Biochemist: The target is the arsenate reductase ArsC from Methanoregula: MKTVLFICSFNSVRSQIAEGLLNTRCPDRYRAFSAGVAPGGLSPHAVAVMDDVGIDISLQKSKKLTVFSTTRFDYIITMCDHVKLAAATSFPSGGTRVHRHFDTPSEVREDKTAILTDFRTLRDDIDAWLTKIFPDCPKQGT

The starting nanobody, numbered sequentially along its chain, is: DVQLQASGGGSVQAGGSLRLSCVASQNISIFDLVGWYRQVPGSQRERVALIFNGRPRYAGSVEGRFTISRDNAKNSIYLQMNNLKPEDSAVYYCRAINSGSYWGQGTQVTVSS

Folding the sequences together gives this model.
Amino acid sequence: MKTVLFICSFNSVRSQIAEGLLNTRCPDRYRAFSAGVAPGGLSPHAVAVMDDVGIDISLQKSKKLTVFSTTRFDYIITMCDHVKLAAATSFPSGGTRVHRHFDTPSEVREDKTAILTDFRTLRDDIDAWLTKIFPDCPKQGT
Amino acid sequence: DVQLQASGGGSVQAGGSLRLSCVASQNISIFDLVGWYRQVPGSQRERVALIFNGRPRYAGSVEGRFTISRDNAKNSIYLQMNNLKPEDSAVYYCRAINSGSYWGQGTQVTVSS
Repeated sequence: MKTVLFICSFNSVRSQIAEGLLNTRCPDRYRAFSAGVAPGGLSPHAVAVMDDVGIDISLQKSKKLTVFSTTRFDYIITMCDHVKLAAATSFPSGGTRVHRHFDTPSEVREDKTAILTDFRTLRDDIDAWLTKIFPDCPKQGT
Repeated sequence: DVQLQASGGGSVQAGGSLRLSCVASQNISIFDLVGWYRQVPGSQRERVALIFNGRPRYAGSVEGRFTISRDNAKNSIYLQMNNLKPEDSAVYYCRAINSGSYWGQGTQVTVSS
């Protein structure tokens, strides 16, 4: 069992989706966690688009990196450019480092259907990216 | 700060019905997502039902038996529970989510066979 920490700025969207996807895809090989530098609360839009694919993230928590200050991870994965320094400072001898910036879609638009479409696109982009990082994880069961 | 007050729990025999209510201290129209969760001692809390943008969703174990609704005029979220089974016994919690996440205190439901 390998441990994986996903980090984004607010731990509201990107890292929460990644945590949910990996824990569903590969529960026997990986245990995923997430955190942020400035927790902003779990996004209802993230909950909704993950529910669309049968994954319940509604009990996941938006939390600060410091809750893991004494935890060693096999993977430290940063999902926005702004958190690379904070991740390096908080986990100076942590395991494998992976980085890819994702933009978080706006949650403030006139067309609420367009908001969900943007969040579905982000979910699918993260899912495809996780397939590349963790090629030993089958997609079936998501 | 938002406070949620859950009520309507109680004891009922299998096959019976209960209606849970959850009253918010502020206008619940500000919440994108509302729901009901339940917890049996020693287990993790589990999702029972949620509403997002007027669309209700249910756990498979309760679909067809439970109905979630919201009434923005009364600042209330409801869970109608029909054909109750002993395995439905738990503490039920209402929840409301926008940029924050808010929980009710819980209300006990006990179903005897």

Structural biologist: All structures here are computed, and each outcome comes from comparing predicted interfaces, with nothing measured.

Biochemist: What does L50K, in the binder's CDR2, do?

Structural biologist: It is predicted to impair binding. A hydrophobic side chain becomes a charged one, but neither version docks reliably, so contacts cannot explain the result. The starting design remains our reference, the best so far, on which each variant is built.

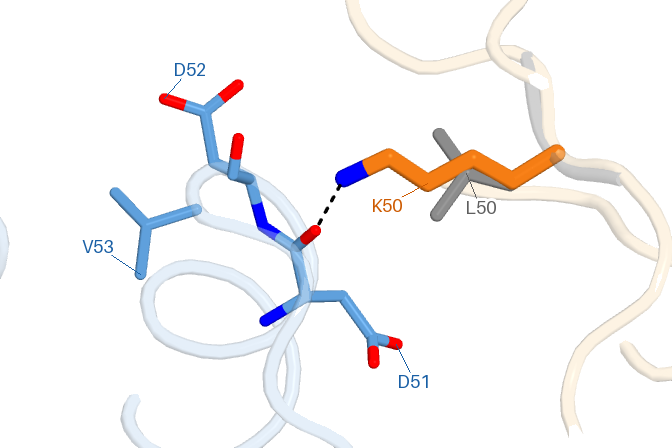
L50K near target D51, D52 and V53, with the old binder laid onto the new pose, the old side chain gray, the new one orange and target residues blue. Here and below, any dashes link polar atoms that lie close in one sampled model; the description keeps to bonds found in a majority of the models.

Biochemist: What about L33M in CDR1 with N98I in CDR3?

Structural biologist: The pair underperforms in silico. Methionine is more flexible than leucine, and isoleucine replaces a polar amide with hydrocarbon, but the binder's placement stays uncertain and neither mutation can be singled out.

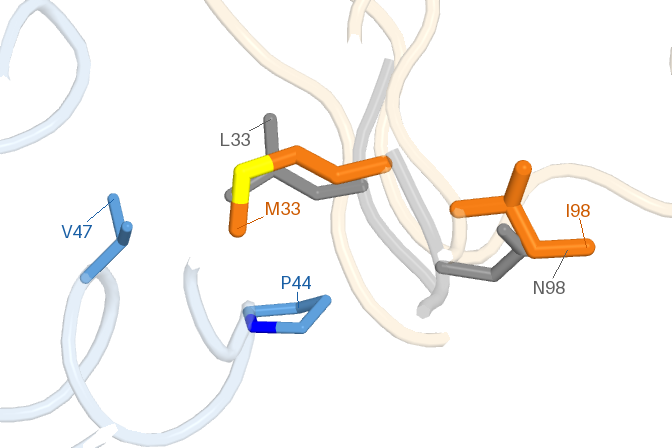
L33M and N98I, with target P44 and V47.

Biochemist: And S99I, in CDR3?

Structural biologist: That variant is a poorer predicted binder. Exchanging a small polar residue for a branched hydrophobic one yields no dependable pose to interpret.

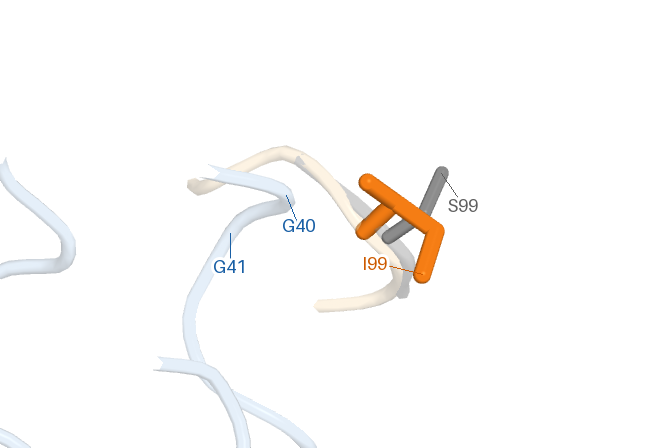
S99I, with target G40 and G41.

Biochemist: How does N53Y in CDR2 fare?

Structural biologist: It is predicted to improve binding and becomes the reference. Where the asparagine version has no settled placement, Y53 hydrogen-bonds to target H45 and lies against H45, K112 and L116. Tyrosine plausibly suits this helical patch because its ring covers nonpolar surface while its hydroxyl offers histidine a polar partner.

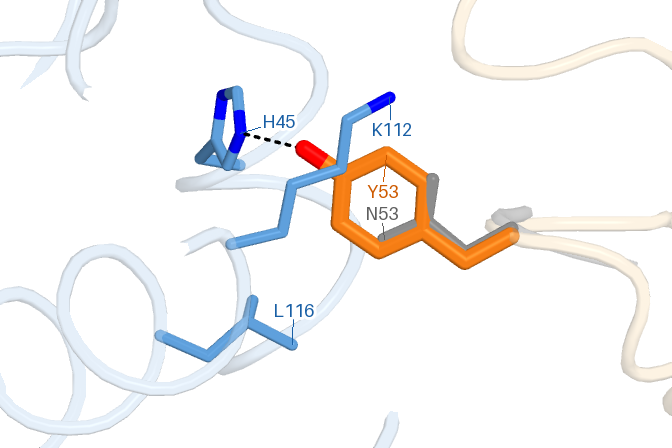
N53Y, with target H45, K112 and L116.

Biochemist: What happens with I97L in CDR3?

Structural biologist: It outperforms the reference in silico and is carried forward. Both isomers rest on target P44, so the contacts don't explain the gain. Moving the branch away from the backbone may give a better fit to the proline ring.

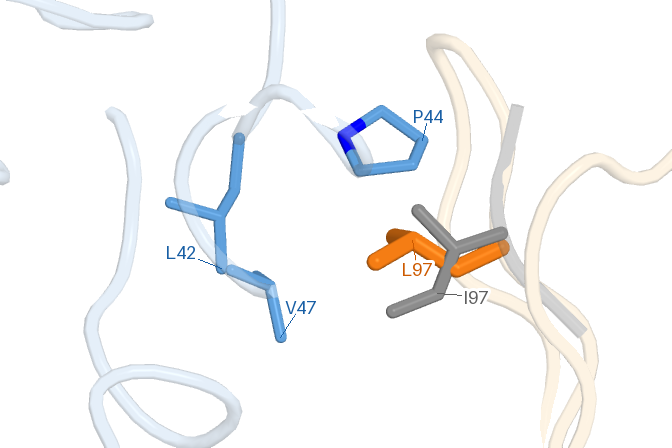
I97L, with target L42, P44 and V47.

Biochemist: And S99Y?

Structural biologist: This is a better predicted binder, and the mutation is kept. Serine only grazes target G40 and G41. Tyrosine spreads across S12, G41, L42, S43, P44 and E107, and hydrogen-bonds to E107. A broad ring seems able to cover this mostly loop-built surface, much of which is beyond serine's reach.

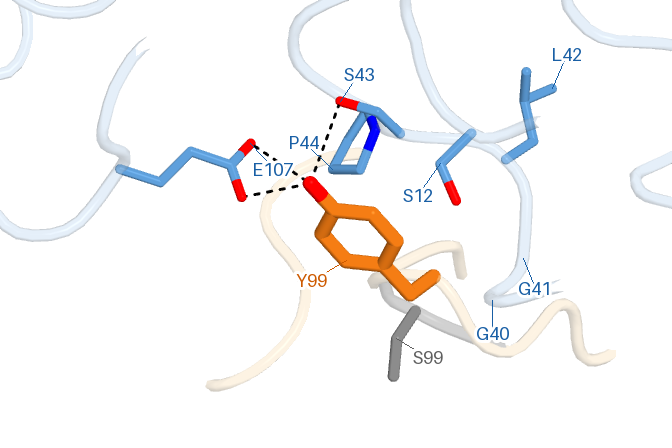
S99Y, with target S12, G40 to P44, and E107.

Biochemist: What comes of combining D32N in CDR1 with L97G?

Structural biologist: Together they are predicted to impair binding severely. In the reference, both residues touch target P44; afterwards, the binder has no reliable placement. Glycine removes a hydrophobic side chain and loosens the backbone, while asparagine removes a charge. Either or both could be responsible.

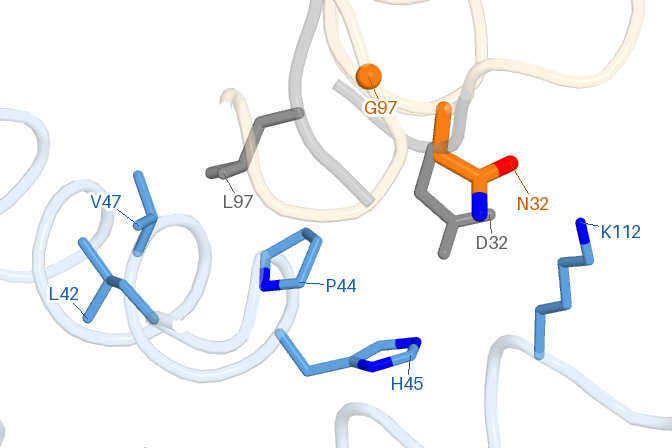
D32N and L97G, with target L42, P44, H45, V47 and K112.

Biochemist: What does L50K do on the current reference?

Structural biologist: It gives a much poorer predicted binder. Leucine just brushes target V47, whereas lysine lies against D51 and forms a salt bridge with it. That new contact doesn't account for the loss. Perhaps stripping water from lysine, near the binder's positive R47 and R57, costs more than the bridge returns.

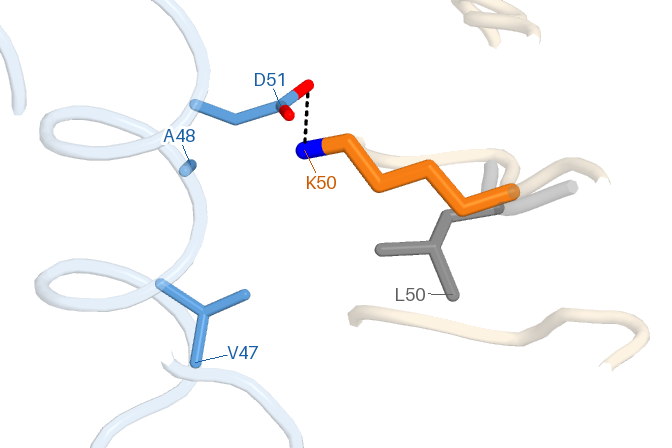
L50K, with target V47, A48 and D51.

Biochemist: And R95Y, at the base of CDR3?

Structural biologist: It underperforms badly in silico. Arginine hydrogen-bonds to the backbone of target S58, while tyrosine merely leans on that residue. The binder's framework contacts shift too: Y37 moves its packing from target L59 to S58, R47 moves from target D56 to D51, and R45 picks up target L59. The added packing apparently cannot replace the hydrogen bond.

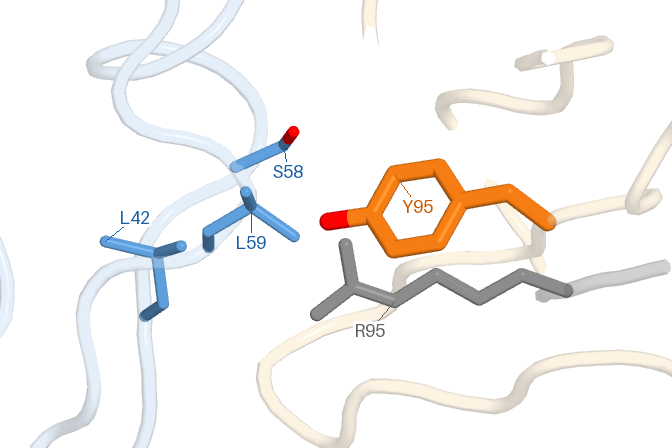
R95Y, with target L42, S58 and L59.

Biochemist: What about L33Y together with G100D in CDR3?

Structural biologist: That variant is a far better predicted binder, and both mutations join the reference. L33 touches target P44 and V47, Y33 touches only V47, and position 100 has no persistent contact either way. Elsewhere, binder Y99 gains a backbone-to-backbone hydrogen bond with target L42, binder R57 trades its salt bridge with target D51 for a hydrogen bond to that residue's backbone, and binder D32 leaves P44. The interface may be seating better, but neither mutation can take the credit alone.

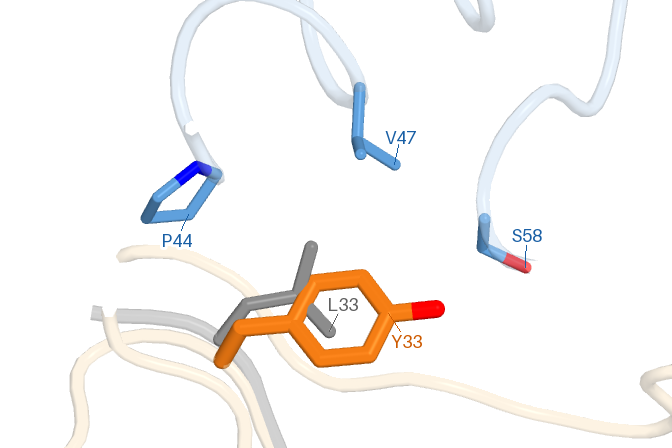
L33Y, with target P44, V47 and S58.

Biochemist: How does L97E turn out?

Structural biologist: It is predicted to impair binding greatly. Leucine sits against target P44, and with glutamate the complex no longer has a trustworthy pose. A carboxylate is probably a poor partner for the nonpolar proline ring.

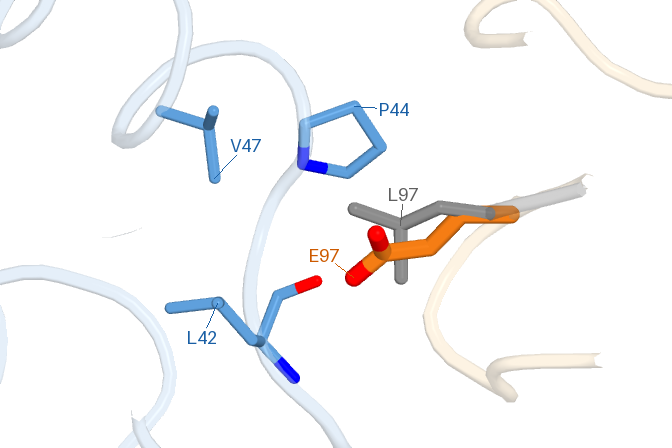
L97E, with target L42, P44 and V47.

Biochemist: Suppose two tyrosines lose their hydroxyls, through Y53F and Y99F?

Structural biologist: The variant underperforms by a wide margin in silico. F53 loses the hydrogen bond to target H45 and the contact with K112, lying instead against P44, H45, A48 and L116. F99 loses target S12, the packing against L42 and the hydrogen bond to E107. Meanwhile, binder F52 leaves target H45 and L116, binder D32 forms a salt bridge with target K112, and binder R57 reverts to its salt bridge with D51. This variant alone cannot tell us which hydroxyl matters.

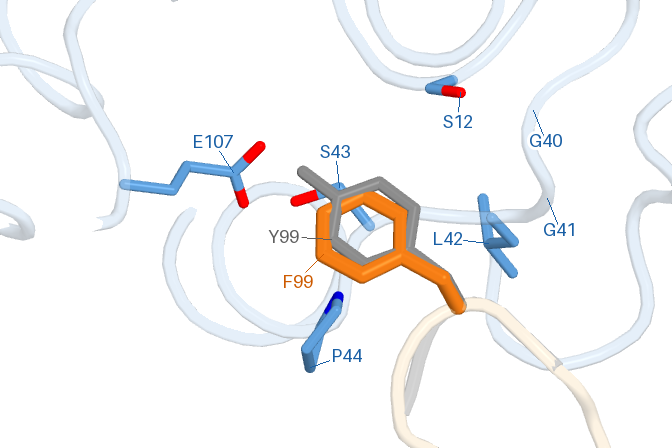
Y99F from the paired mutations, with target S12, G40 to P44, and E107.

Biochemist: And Y99T?

Structural biologist: It is a poorer predicted binder. Threonine only skims target G40, G41 and L42, giving up tyrosine's broad packing and its hydrogen bonds to L42 and E107. Like serine, it seems too short to span this surface.

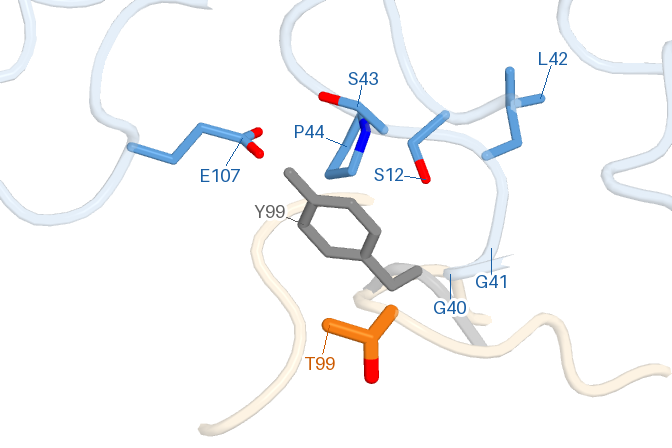
Y99T, with target S12, G40 to P44, and E107.

Biochemist: What does R95L do?

Structural biologist: It is predicted to impair binding sharply. The hydrogen bond to the target's S58 backbone disappears, and leucine finds no lasting contact. Binder R57 also swaps its bond to the D51 backbone for a salt bridge. Taken with R95Y, this suggests the site needs arginine's reach and hydrogen-bond donors.

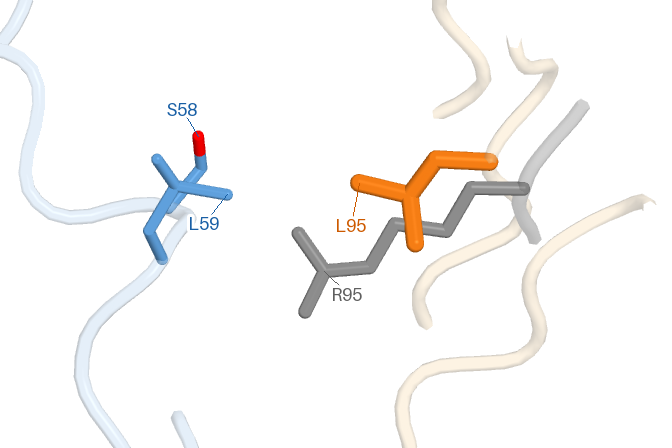
R95L, with target S58 and L59.

Biochemist: How about L97M?

Structural biologist: Predicted binding is essentially unchanged, so the reference keeps leucine. Methionine also covers target P44, although binder F52 and Y53 lose contact with target L116, and Y99 loses its backbone bond to L42. Another hydrophobic chain of similar size appears acceptable here.

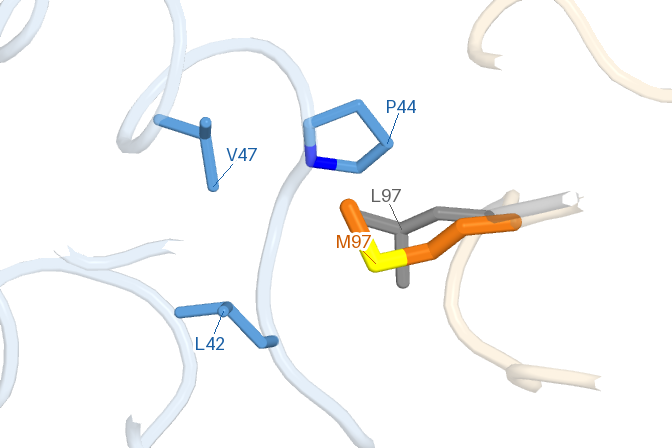
L97M, with target L42, P44 and V47.

Biochemist: And Y99F by itself?

Structural biologist: It performs about as well as the reference in silico, and tyrosine stays. Phenylalanine keeps target G41, S43, P44 and E107, plus the backbone bond to L42, while losing the packing against S12 and L42 and the hydrogen bond to E107. The ring therefore seems to matter more than the hydroxyl. That points to Y53F, alone or in combination, as the source of the earlier pair's large loss.

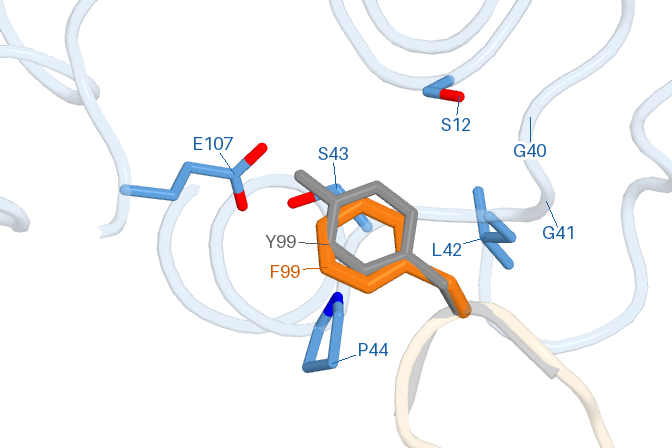
Y99F alone, with target S12, G40 to P44, and E107.

Biochemist: Which design comes out best overall?

Structural biologist: The one carrying L33Y, N53Y, I97L, S99Y and G100D. It is a far better predicted binder than the start, with a confidently modelled interface. Its sequence is: DVQLQASGGGSVQAGGSLRLSCVASQNISIFDYVGWYRQVPGSQRERVALIFYGRPRYAGSVEGRFTISRDNAKNSIYLQMNNLKPEDSAVYYCRALNYDSYWGQGTQVTVSS

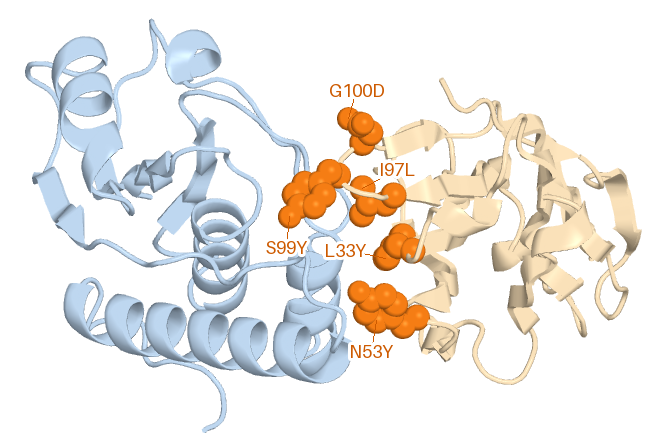
The whole final complex, with the target pale blue, the binder pale orange and the side chains that differ from the start as orange spheres.

Biochemist: So what does this target want from a binder?

Structural biologist: The predictions favor aromatic and hydrophobic cover around target P44 and H45. On the binder, that means tyrosine at 53, probably for both its ring and its hydrogen bond to H45, leucine or methionine at 97 against P44, and tyrosine or phenylalanine at 99 across the neighboring loop. Y33, against target V47, is favored together with D100, though their separate roles are unresolved.

They also favor polar partners for the target's stretch from D51 to S58. Binder R95 reaches the S58 backbone, R47 pairs with target D51 and D56, and R57 pairs with D52. Binder Y37 and W103 cover target L59, and F52 adds packing around H45. Of these residues only R95 is varied, so the case for the others rests on modelled contacts.

The predictions disfavor lysine at 50 despite its salt bridge, tyrosine or leucine at 95, glutamate at 97, and small or beta-branched residues at 99. They also argue against pairing D32N with L97G, or removing the hydroxyls at 53 and 99 together.